# Nanobody mutations against corrinoid adenosyltransferase

The target is a corrinoid adenosyltransferase from Gammaproteobacteria.

Target sequence: MRISTKTGDQGMTDVYQNRLQKDDLWVEVFGTIDELIAAIGIARAQINFPKKYNQRCQSIQKNLSALYVRLNQKTSLKRWIKAVEQQIDQLETILPPLHAFILPGDHLNAAYCHLARTICRRLERRVITLSHQHVINPGALPYLNRLSDLLFLIARALEFVELEK

Starting nanobody (both chains are numbered sequentially): QVQLQESGGGLVQAGGSLRLSCAGSGRTDSIEITAWFRQAPGKEREFVSSIYYINGRLVYRDSVKGRFTIARDNAANAVYLQMNSLKPEDTAVYYCAASLEDDWPIYWGQGTQVTVSS

Predicted complex (target, then binder):
């Protein structure tokens, strides 16, 4: 986190340091972003994690790293949202309709994706809380909401392609 | 890239049978899921059946369970849909689709017409 304090914006550096000292909400949001990046890393590092989901997860980790800066900016996140929505549509098309709840734990790769999904949902709640007191990038909440849906669908895909039958 | 070609459609009387084939070419070794969809005139495309290659799992739309059977011939790089006890409601263009393990796009065939007359 201290590495990102050199954003090149004089007001941002001072506000960032003051924000860390005065408002635990920013500390919670940044810490949860870092936790989500790590959880996605654990999921994609699993043996036999499919290449296409690995590549998508790497791209998501890069976007989350950029979110540290973009969260309090007005830079559009529409490209991030569109990419996730396209992937959601593709998985919803090819996966069968969901008729029953899936209990995480029967497939290790899927279980780690569900863990990342729950952390993503917690990050969304932290950003909602932050948004009550601060102006937040309007794309942040839609992006996180879609991201948790994508992580769910990736977990479903992994459950259907598990090696044992 | 994968190319899919359906065949085996046609006109059949109610109660009859047809067998659809989905022949794949290109990167067929990368296919993880092959599915059948159908689209009747004026309706949205709907799921019919799928097969998951790694574990052999089969999925069927409720309205076709017991009448349709999906099967894979790995040596021929083909997936079949055996359709028995056909009803006029089964009239549609049938499409096969494939999802690859290493690529995001869904690859679609051109479709084959199935017409079930009363």
């Amino acid at each position: 986190m201290r590495i990102s304090t050199k954003t090149g914006d004089q007001g941002m550096t001072d506000v960032y340091q003051n924000r860390l000292q005065k408002d635990d909400l920013w500390v919670e949001v940044f810490g949860t972003i870092d936790e989500l990046i790590a959880a996605i890393g654990i999921a994609r590092a699993q043996i036999n994690f499919p290449k296409k989901y690995n590549q998508r997860c790497q791209s998501i980790q890069k976007n989350l790293s950029a979110l540290y800066v973009r969260l309090n900016q007005k830079t559009s996140l529409k490209r991030w949202i569109k990419a996730v929505e396209q992937q959601i549509d593709q998985l919803e098309t090819i996966l069968p309709p969901l008729h029953a709840f899936i209990l995480p734990g029967d497939h290790l790769n899927a279980a780690y994706c569900h863990l990342a999904r729950t952390i993503c949902r917690r990050l969304e709640r932290r950003v909602i809380t932050l948004s009550h007191q601060h102006v937040i990038n309007p794309g942040a909440l839609p992006y996180l909401n879609r991201l948790s849906d994508l992580l769910f669908l990736i977990a479903r895909a992994l459950e259907f392609v598990e090696l044992e039958k | 890239q994968v190319q899919l070609q359906e065949s085996g459609g046609g006109l059949v009387q109610a109660g009859g049978s047809l067998r659809l084939s989905c022949a794949g070419s290109g990167r067929t070794d990368s296919i993880e899921i092959t599915a059948w969809f159908r689209q009747a005139p004026g309706k949205e495309r709907e799921f019919v059946s799928s097969i998951y290659y790694i574990n052999g799992r089969l999925v069927y739309r409720d309205s076709v369970k017991g009448r349709f059977t999906i099967a894979r011939d790995n040596a021929a790089n083909a997936v079949y849909l055996q359709m028995n006890s056909l009803k006029p409601e089964d009239t549609a263009v049938y499409y096969c689709a494939a999802s690859l393990e290493d690529d995001w796009p869904i690859y679609w065939g051109q479709g084959t017409q199935v017409t079930v007359s009363s």

All structures and binding effects here are computed predictions, and none is an experimental measurement.

## S99T

Problem: What does S99T, in the binder's CDR3, do to the starting design?

Solution: Predicted affinity increases greatly. Ser99 hydrogen-bonds to target Lys52 and packs against Ile94. Threonine gives up that bond but packs against both Gln90 and Ile94, so its extra methyl group probably fits this helix more snugly. Elsewhere, binder Phe37 reaches target Ile94, binder Arg57 bonds to the target's Glu159 backbone, and the binder's Trp104 backbone bonds to target Gln90. S99T is carried forward.

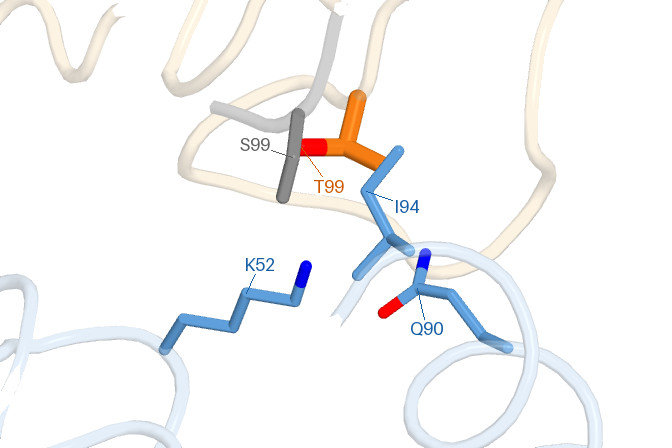
S99T beside target Lys52, Gln90 and Ile94, with the old side chain gray, the new one orange and target residues blue. Throughout, dashed lines are the polar contacts of just the one model drawn; the text counts only contacts that most of the models share.

## Y52L

Problem: With Thr99 in place, how does Y52L in CDR2 fare?

Solution: It comes out behind in the prediction. Leucine touches target Phe160 and Val161 just as tyrosine does, but binder Ile54 loses Val161, and binder Asn55 and Arg57 lose hydrogen bonds to the target backbone. Despite new contacts from binder Ile33 and Trp104, this suggests that the ring helps seat CDR2. Tyr52 stays.

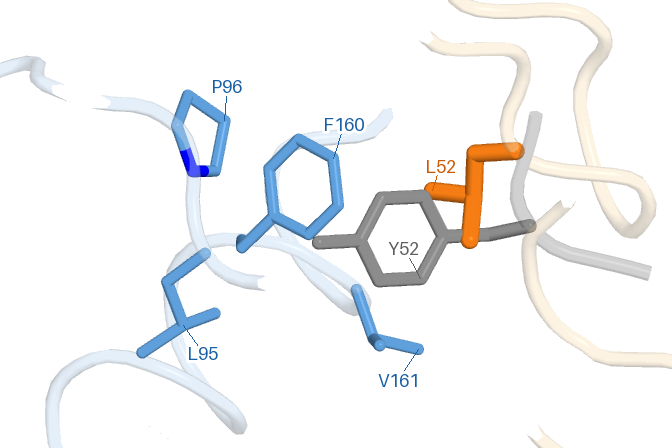
Y52L with target Leu95, Pro96, Phe160 and Val161.

## Y52F and P105N

Problem: What if Y52F in CDR2 is combined with P105N in CDR3?

Solution: The design is expected to be a stronger binder. Lacking tyrosine's hydroxyl, binder Phe52 keeps target Phe160 and trades Val161 for Leu95 and Pro96, a nonpolar patch suited to a plain ring. Binder Pro105 only grazes target Gln90, whereas asparagine hydrogen-bonds to Gln86 and, through its backbone, to Gln90. Binder Asp103 also replaces Trp104 in bonding to Gln90. The credit cannot be divided between the mutations, and both join S99T in the best design so far.

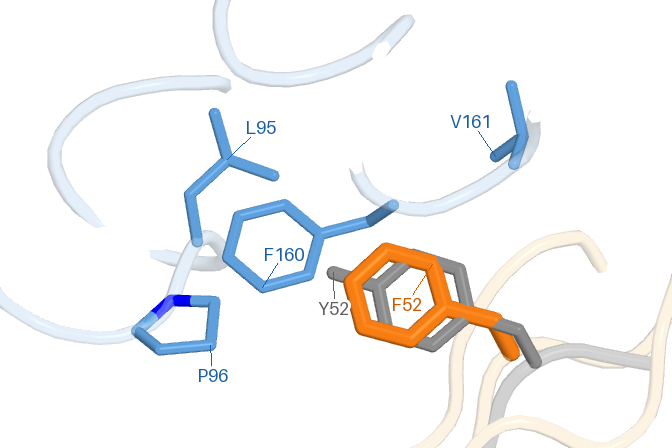
Y52F with target Leu95, Pro96, Phe160 and Val161.

## R57K and L58K

Problem: How do R57K and L58K, neighbors in CDR2, compare with the best design so far?

Solution: Predicted affinity is about the same. Binder Arg57 hydrogen-bonds to the backbone of target Glu159 and Phe160, packs against Phe160 and forms a salt bridge with Glu164. Lysine retains only the packing, so a long, positive side chain may be enough near this acidic stretch. Binder position 58 makes no lasting contact either way. Neither mutation is kept.

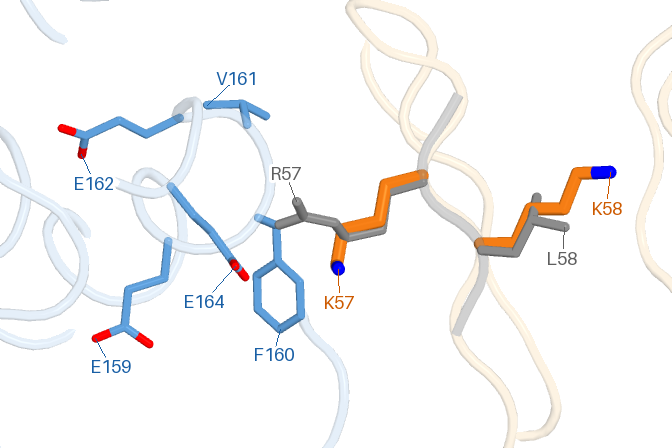
R57K and L58K near target Glu159, Phe160, Val161, Glu162 and Glu164.

## R57K and I106V

Problem: What happens when R57K is paired with I106V in CDR3?

Solution: Again the prediction hardly moves. Binder Lys57 keeps its contact with target Phe160 without arginine's polar bonds, and the smaller Val106 covers target Gln90 and Thr93 as isoleucine does. Binder Glu32 loses its hydrogen bond to target Tyr53 at no evident cost. Both mutations are set aside.

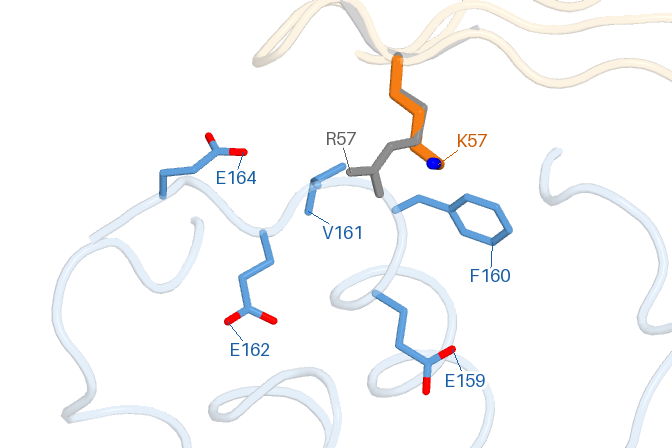
R57K near target Glu159, Phe160, Val161, Glu162 and Glu164.

## E101D and I106V

Problem: Do E101D and I106V, both in CDR3, alter predicted binding?

Solution: The design comes out level. Either acid at binder position 101 only brushes target Lys52, so shortening it probably costs little. Binder Val106 still meets target Gln90 and Thr93, while the bond from binder Glu32 to target Tyr53 is lost. Neither mutation is adopted.

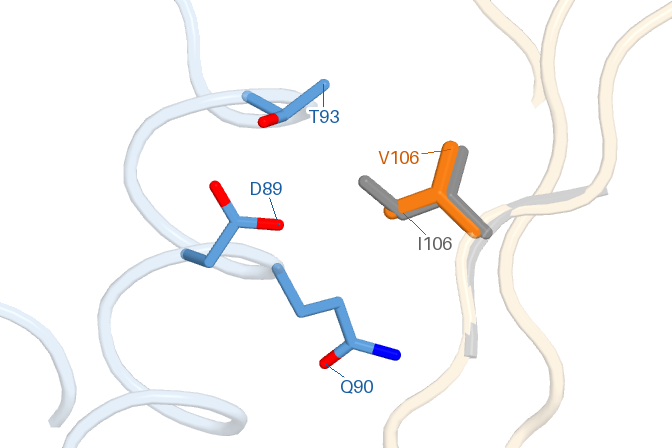
I106V beside target Asp89, Gln90 and Thr93.

## R57D

Problem: What follows from reversing a CDR2 charge with R57D?

Solution: Predicted affinity decreases. Aspartate makes none of arginine's contacts with target Glu159, Phe160 and Glu164, and it puts a negative charge close to Glu162. Repulsion and lost packing plausibly explain why it fares worse than lysine. Arg57 stays.

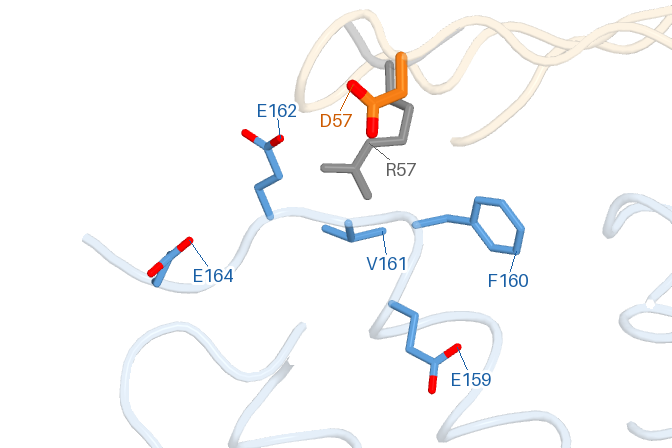
R57D near target Glu159, Phe160, Val161, Glu162 and Glu164.

## F52L and E101D

Problem: How does F52L in CDR2 fare alongside E101D in CDR3?

Solution: This is a poorer predicted binder. Binder Leu52 touches target Phe160 and Val161 but loses Leu95 and Pro96. Binder Ile54 also loses Val161, and Asn55 moves its hydrogen bond from the target's Phe160 backbone to that of Val161. Binder Asp101 still only skims target Lys52. Given the earlier results, the missing ring is the likelier cause, although this design does not isolate it. Both mutations are dropped.

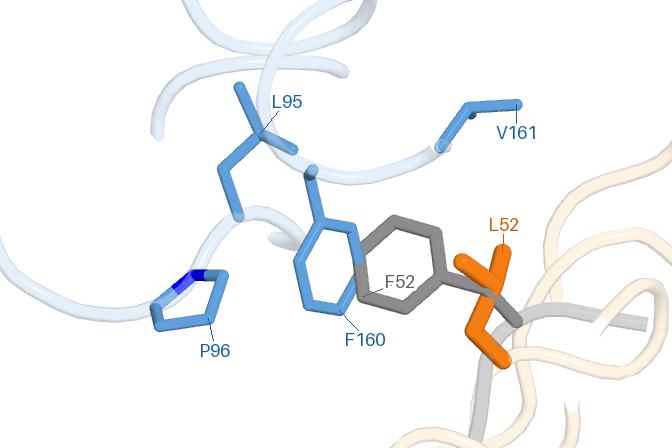
F52L with target Leu95, Pro96, Phe160 and Val161.

## I106V

Problem: What does I106V in CDR3 do alone?

Solution: Predicted affinity is essentially unchanged. Both side chains rest on target Gln90 and Thr93, so isoleucine's extra carbon appears to add little. Ile106 remains.

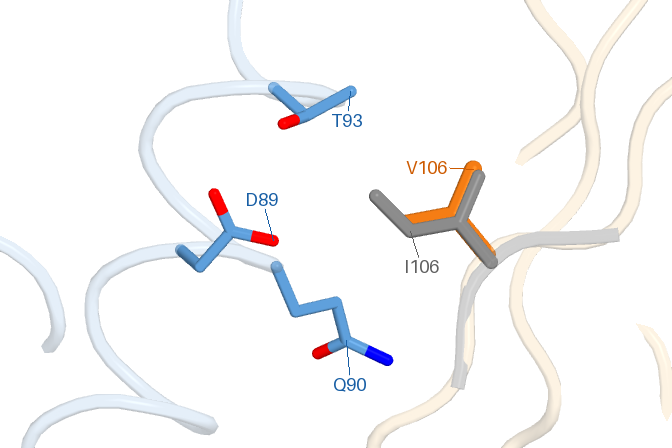
I106V beside target Asp89, Gln90 and Thr93.

## F52I

Problem: Where does F52I in CDR2 leave the design?

Solution: It falls behind in the prediction. Like leucine, isoleucine contacts target Phe160 and Val161 but misses Leu95 and Pro96, and the binder's Asp103 backbone loses its bond to target Gln90. New packing by binder Glu32, Phe37 and Ile54 does not compensate. A flat ring seems to suit this site better than a branched chain, and Phe52 stays.

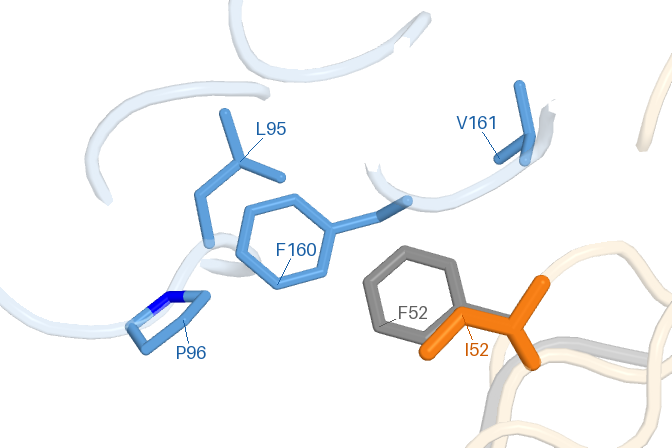
F52I with target Leu95, Pro96, Phe160 and Val161.

## L58K

Problem: What is the effect of L58K in CDR2 by itself?

Solution: The design is neither a better nor a poorer predicted binder. Neither leucine nor lysine has a persistent target contact here, which probably explains the tolerance. Binder Phe37 picks up target Thr93 without apparent benefit. The mutation is not kept.

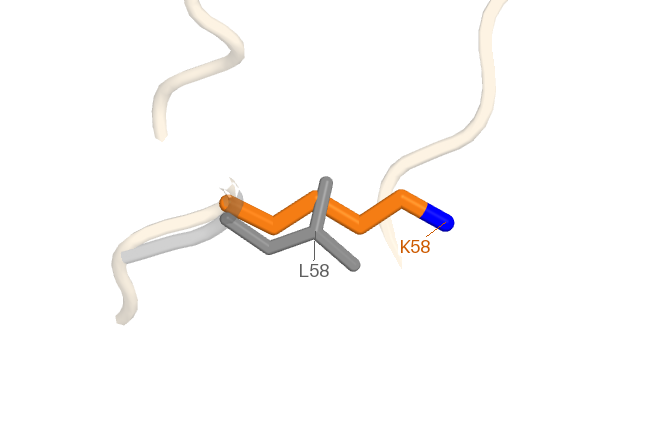
L58K, with no target residue near enough to be drawn.

## N55T and L100Y

Problem: What comes of N55T in CDR2 together with L100Y in CDR3?

Solution: The design is expected to be a weaker binder. Yet binder Thr55 preserves the hydrogen bond to the target's Phe160 backbone and adds packing against Val161, while binder Tyr100 preserves the backbone bond to target Lys52. The contacts do not explain the decline, and neither mutation can be singled out. Both are discarded.

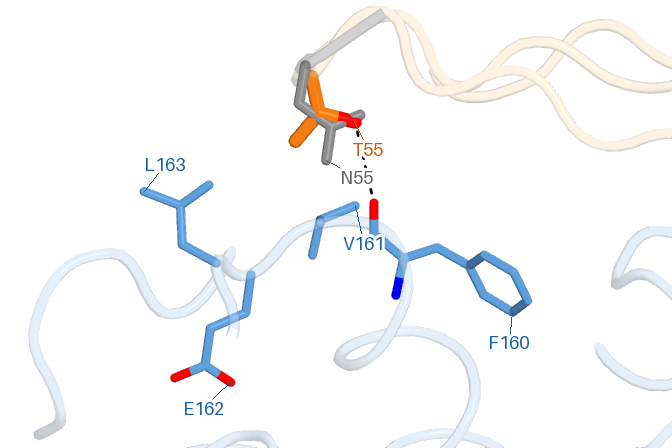
N55T near target Phe160, Val161, Glu162 and Leu163.

## S30L

Problem: How does the prediction respond to S30L in CDR1?

Solution: It holds roughly steady. Neither the small polar serine nor the larger nonpolar leucine settles against the target. The bond from binder Glu32 to target Tyr53 disappears, again with little consequence. Ser30 remains.

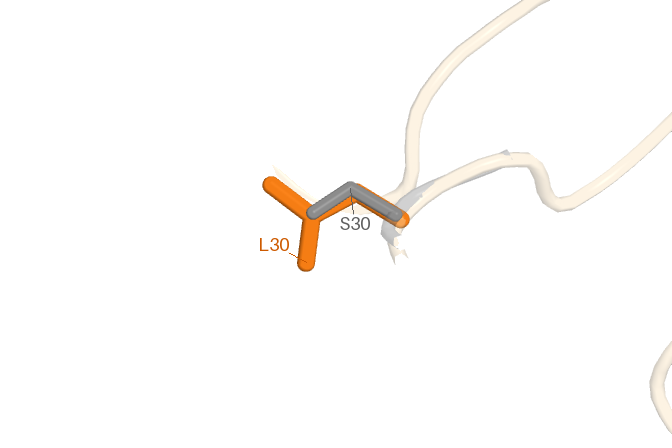
S30L, with no target residue near enough to be drawn.

## R57W

Problem: What does a large aromatic side chain do in CDR2, with R57W?

Solution: Predicted affinity decreases sharply. Tryptophan scarcely reaches target Phe160 and loses both the bonds to the target backbone and the Glu164 salt bridge. Lysine also lacks those bonds, so the likelier trouble is a rigid, uncharged ring that cannot lie where a flexible, positive chain does. Arg57 stays.

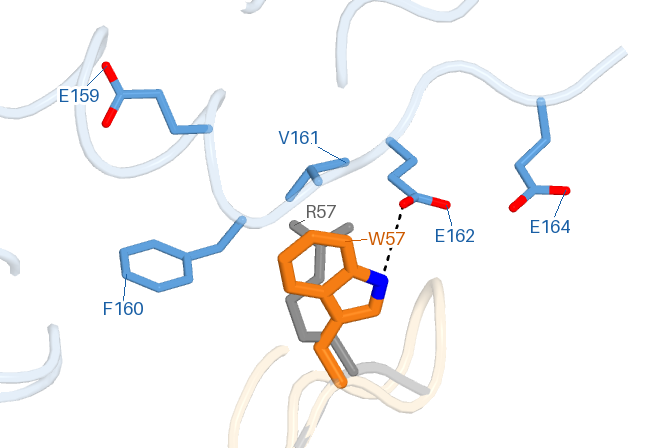
R57W near target Glu159, Phe160, Val161, Glu162 and Glu164.

## S50T and I54L

Problem: How do S50T and I54L, both in CDR2, affect the design?

Solution: It finishes about even in the prediction. Binder Ser50 grazes target Pro96, and threonine adds only a glancing contact with Ile94. Binder Leu54 packs against target Val161 as isoleucine does, and binder Glu32 loses its bond to target Tyr53. Neither mutation is carried forward.

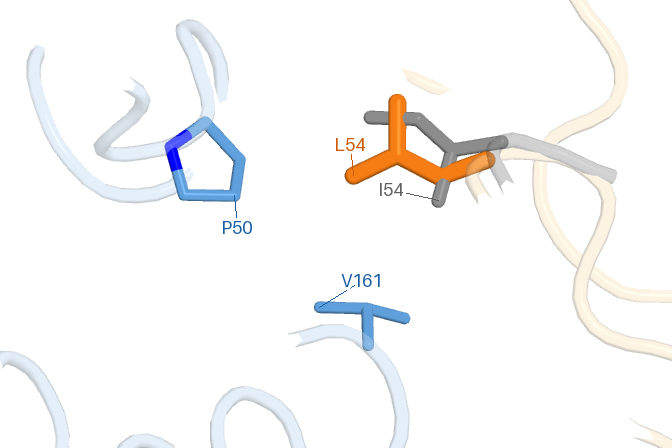
I54L near target Pro50 and Val161.

## What the target wants from a binder

The best design overall carries S99T, Y52F and P105N. It is a far better predicted binder than the start, and its interface is modelled with confidence.

Final nanobody: QVQLQESGGGLVQAGGSLRLSCAGSGRTDSIEITAWFRQAPGKEREFVSSIFYINGRLVYRDSVKGRFTIARDNAANAVYLQMNSLKPEDTAVYYCAATLEDDWNIYWGQGTQVTVSS

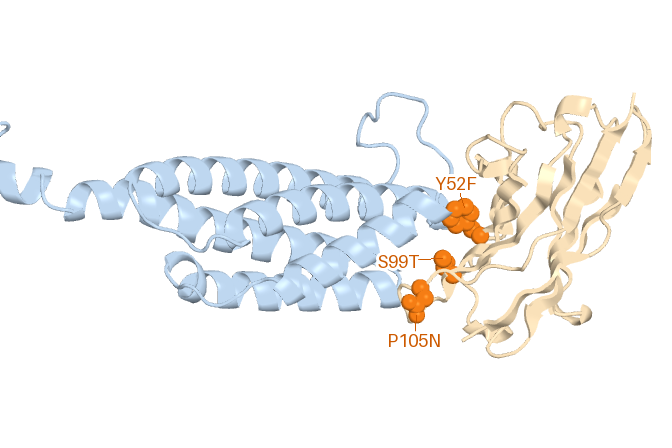
The final complex, with the target pale blue, the binder pale orange and the side chains that differ from the start as orange spheres.

Along the target helix from Gln86 to Ile94, the predictions favor close packing, most clearly threonine over serine at binder position 99. Binder Asn105 supplies hydrogen bonds here, though its benefit is never separated from that of Phe52, and position 106 accepts isoleucine or valine. Binder Trp104 contacts this helix as well as target Lys52, Tyr53 and Arg56, while binder Glu32 forms a salt bridge with Lys52. Neither of those two binder residues is varied.

Against target Leu95, Pro96 and Phe160, the predictions favor an aromatic ring at binder position 52. Near the acidic Glu159, Glu162 and Glu164, they favor arginine or lysine at binder position 57. Binder positions 30 and 58 tolerate the mutations tried but gain nothing from them.

The choices to avoid, according to the predictions, are leucine or isoleucine at binder position 52, aspartate and especially tryptophan at 57, and N55T combined with L100Y.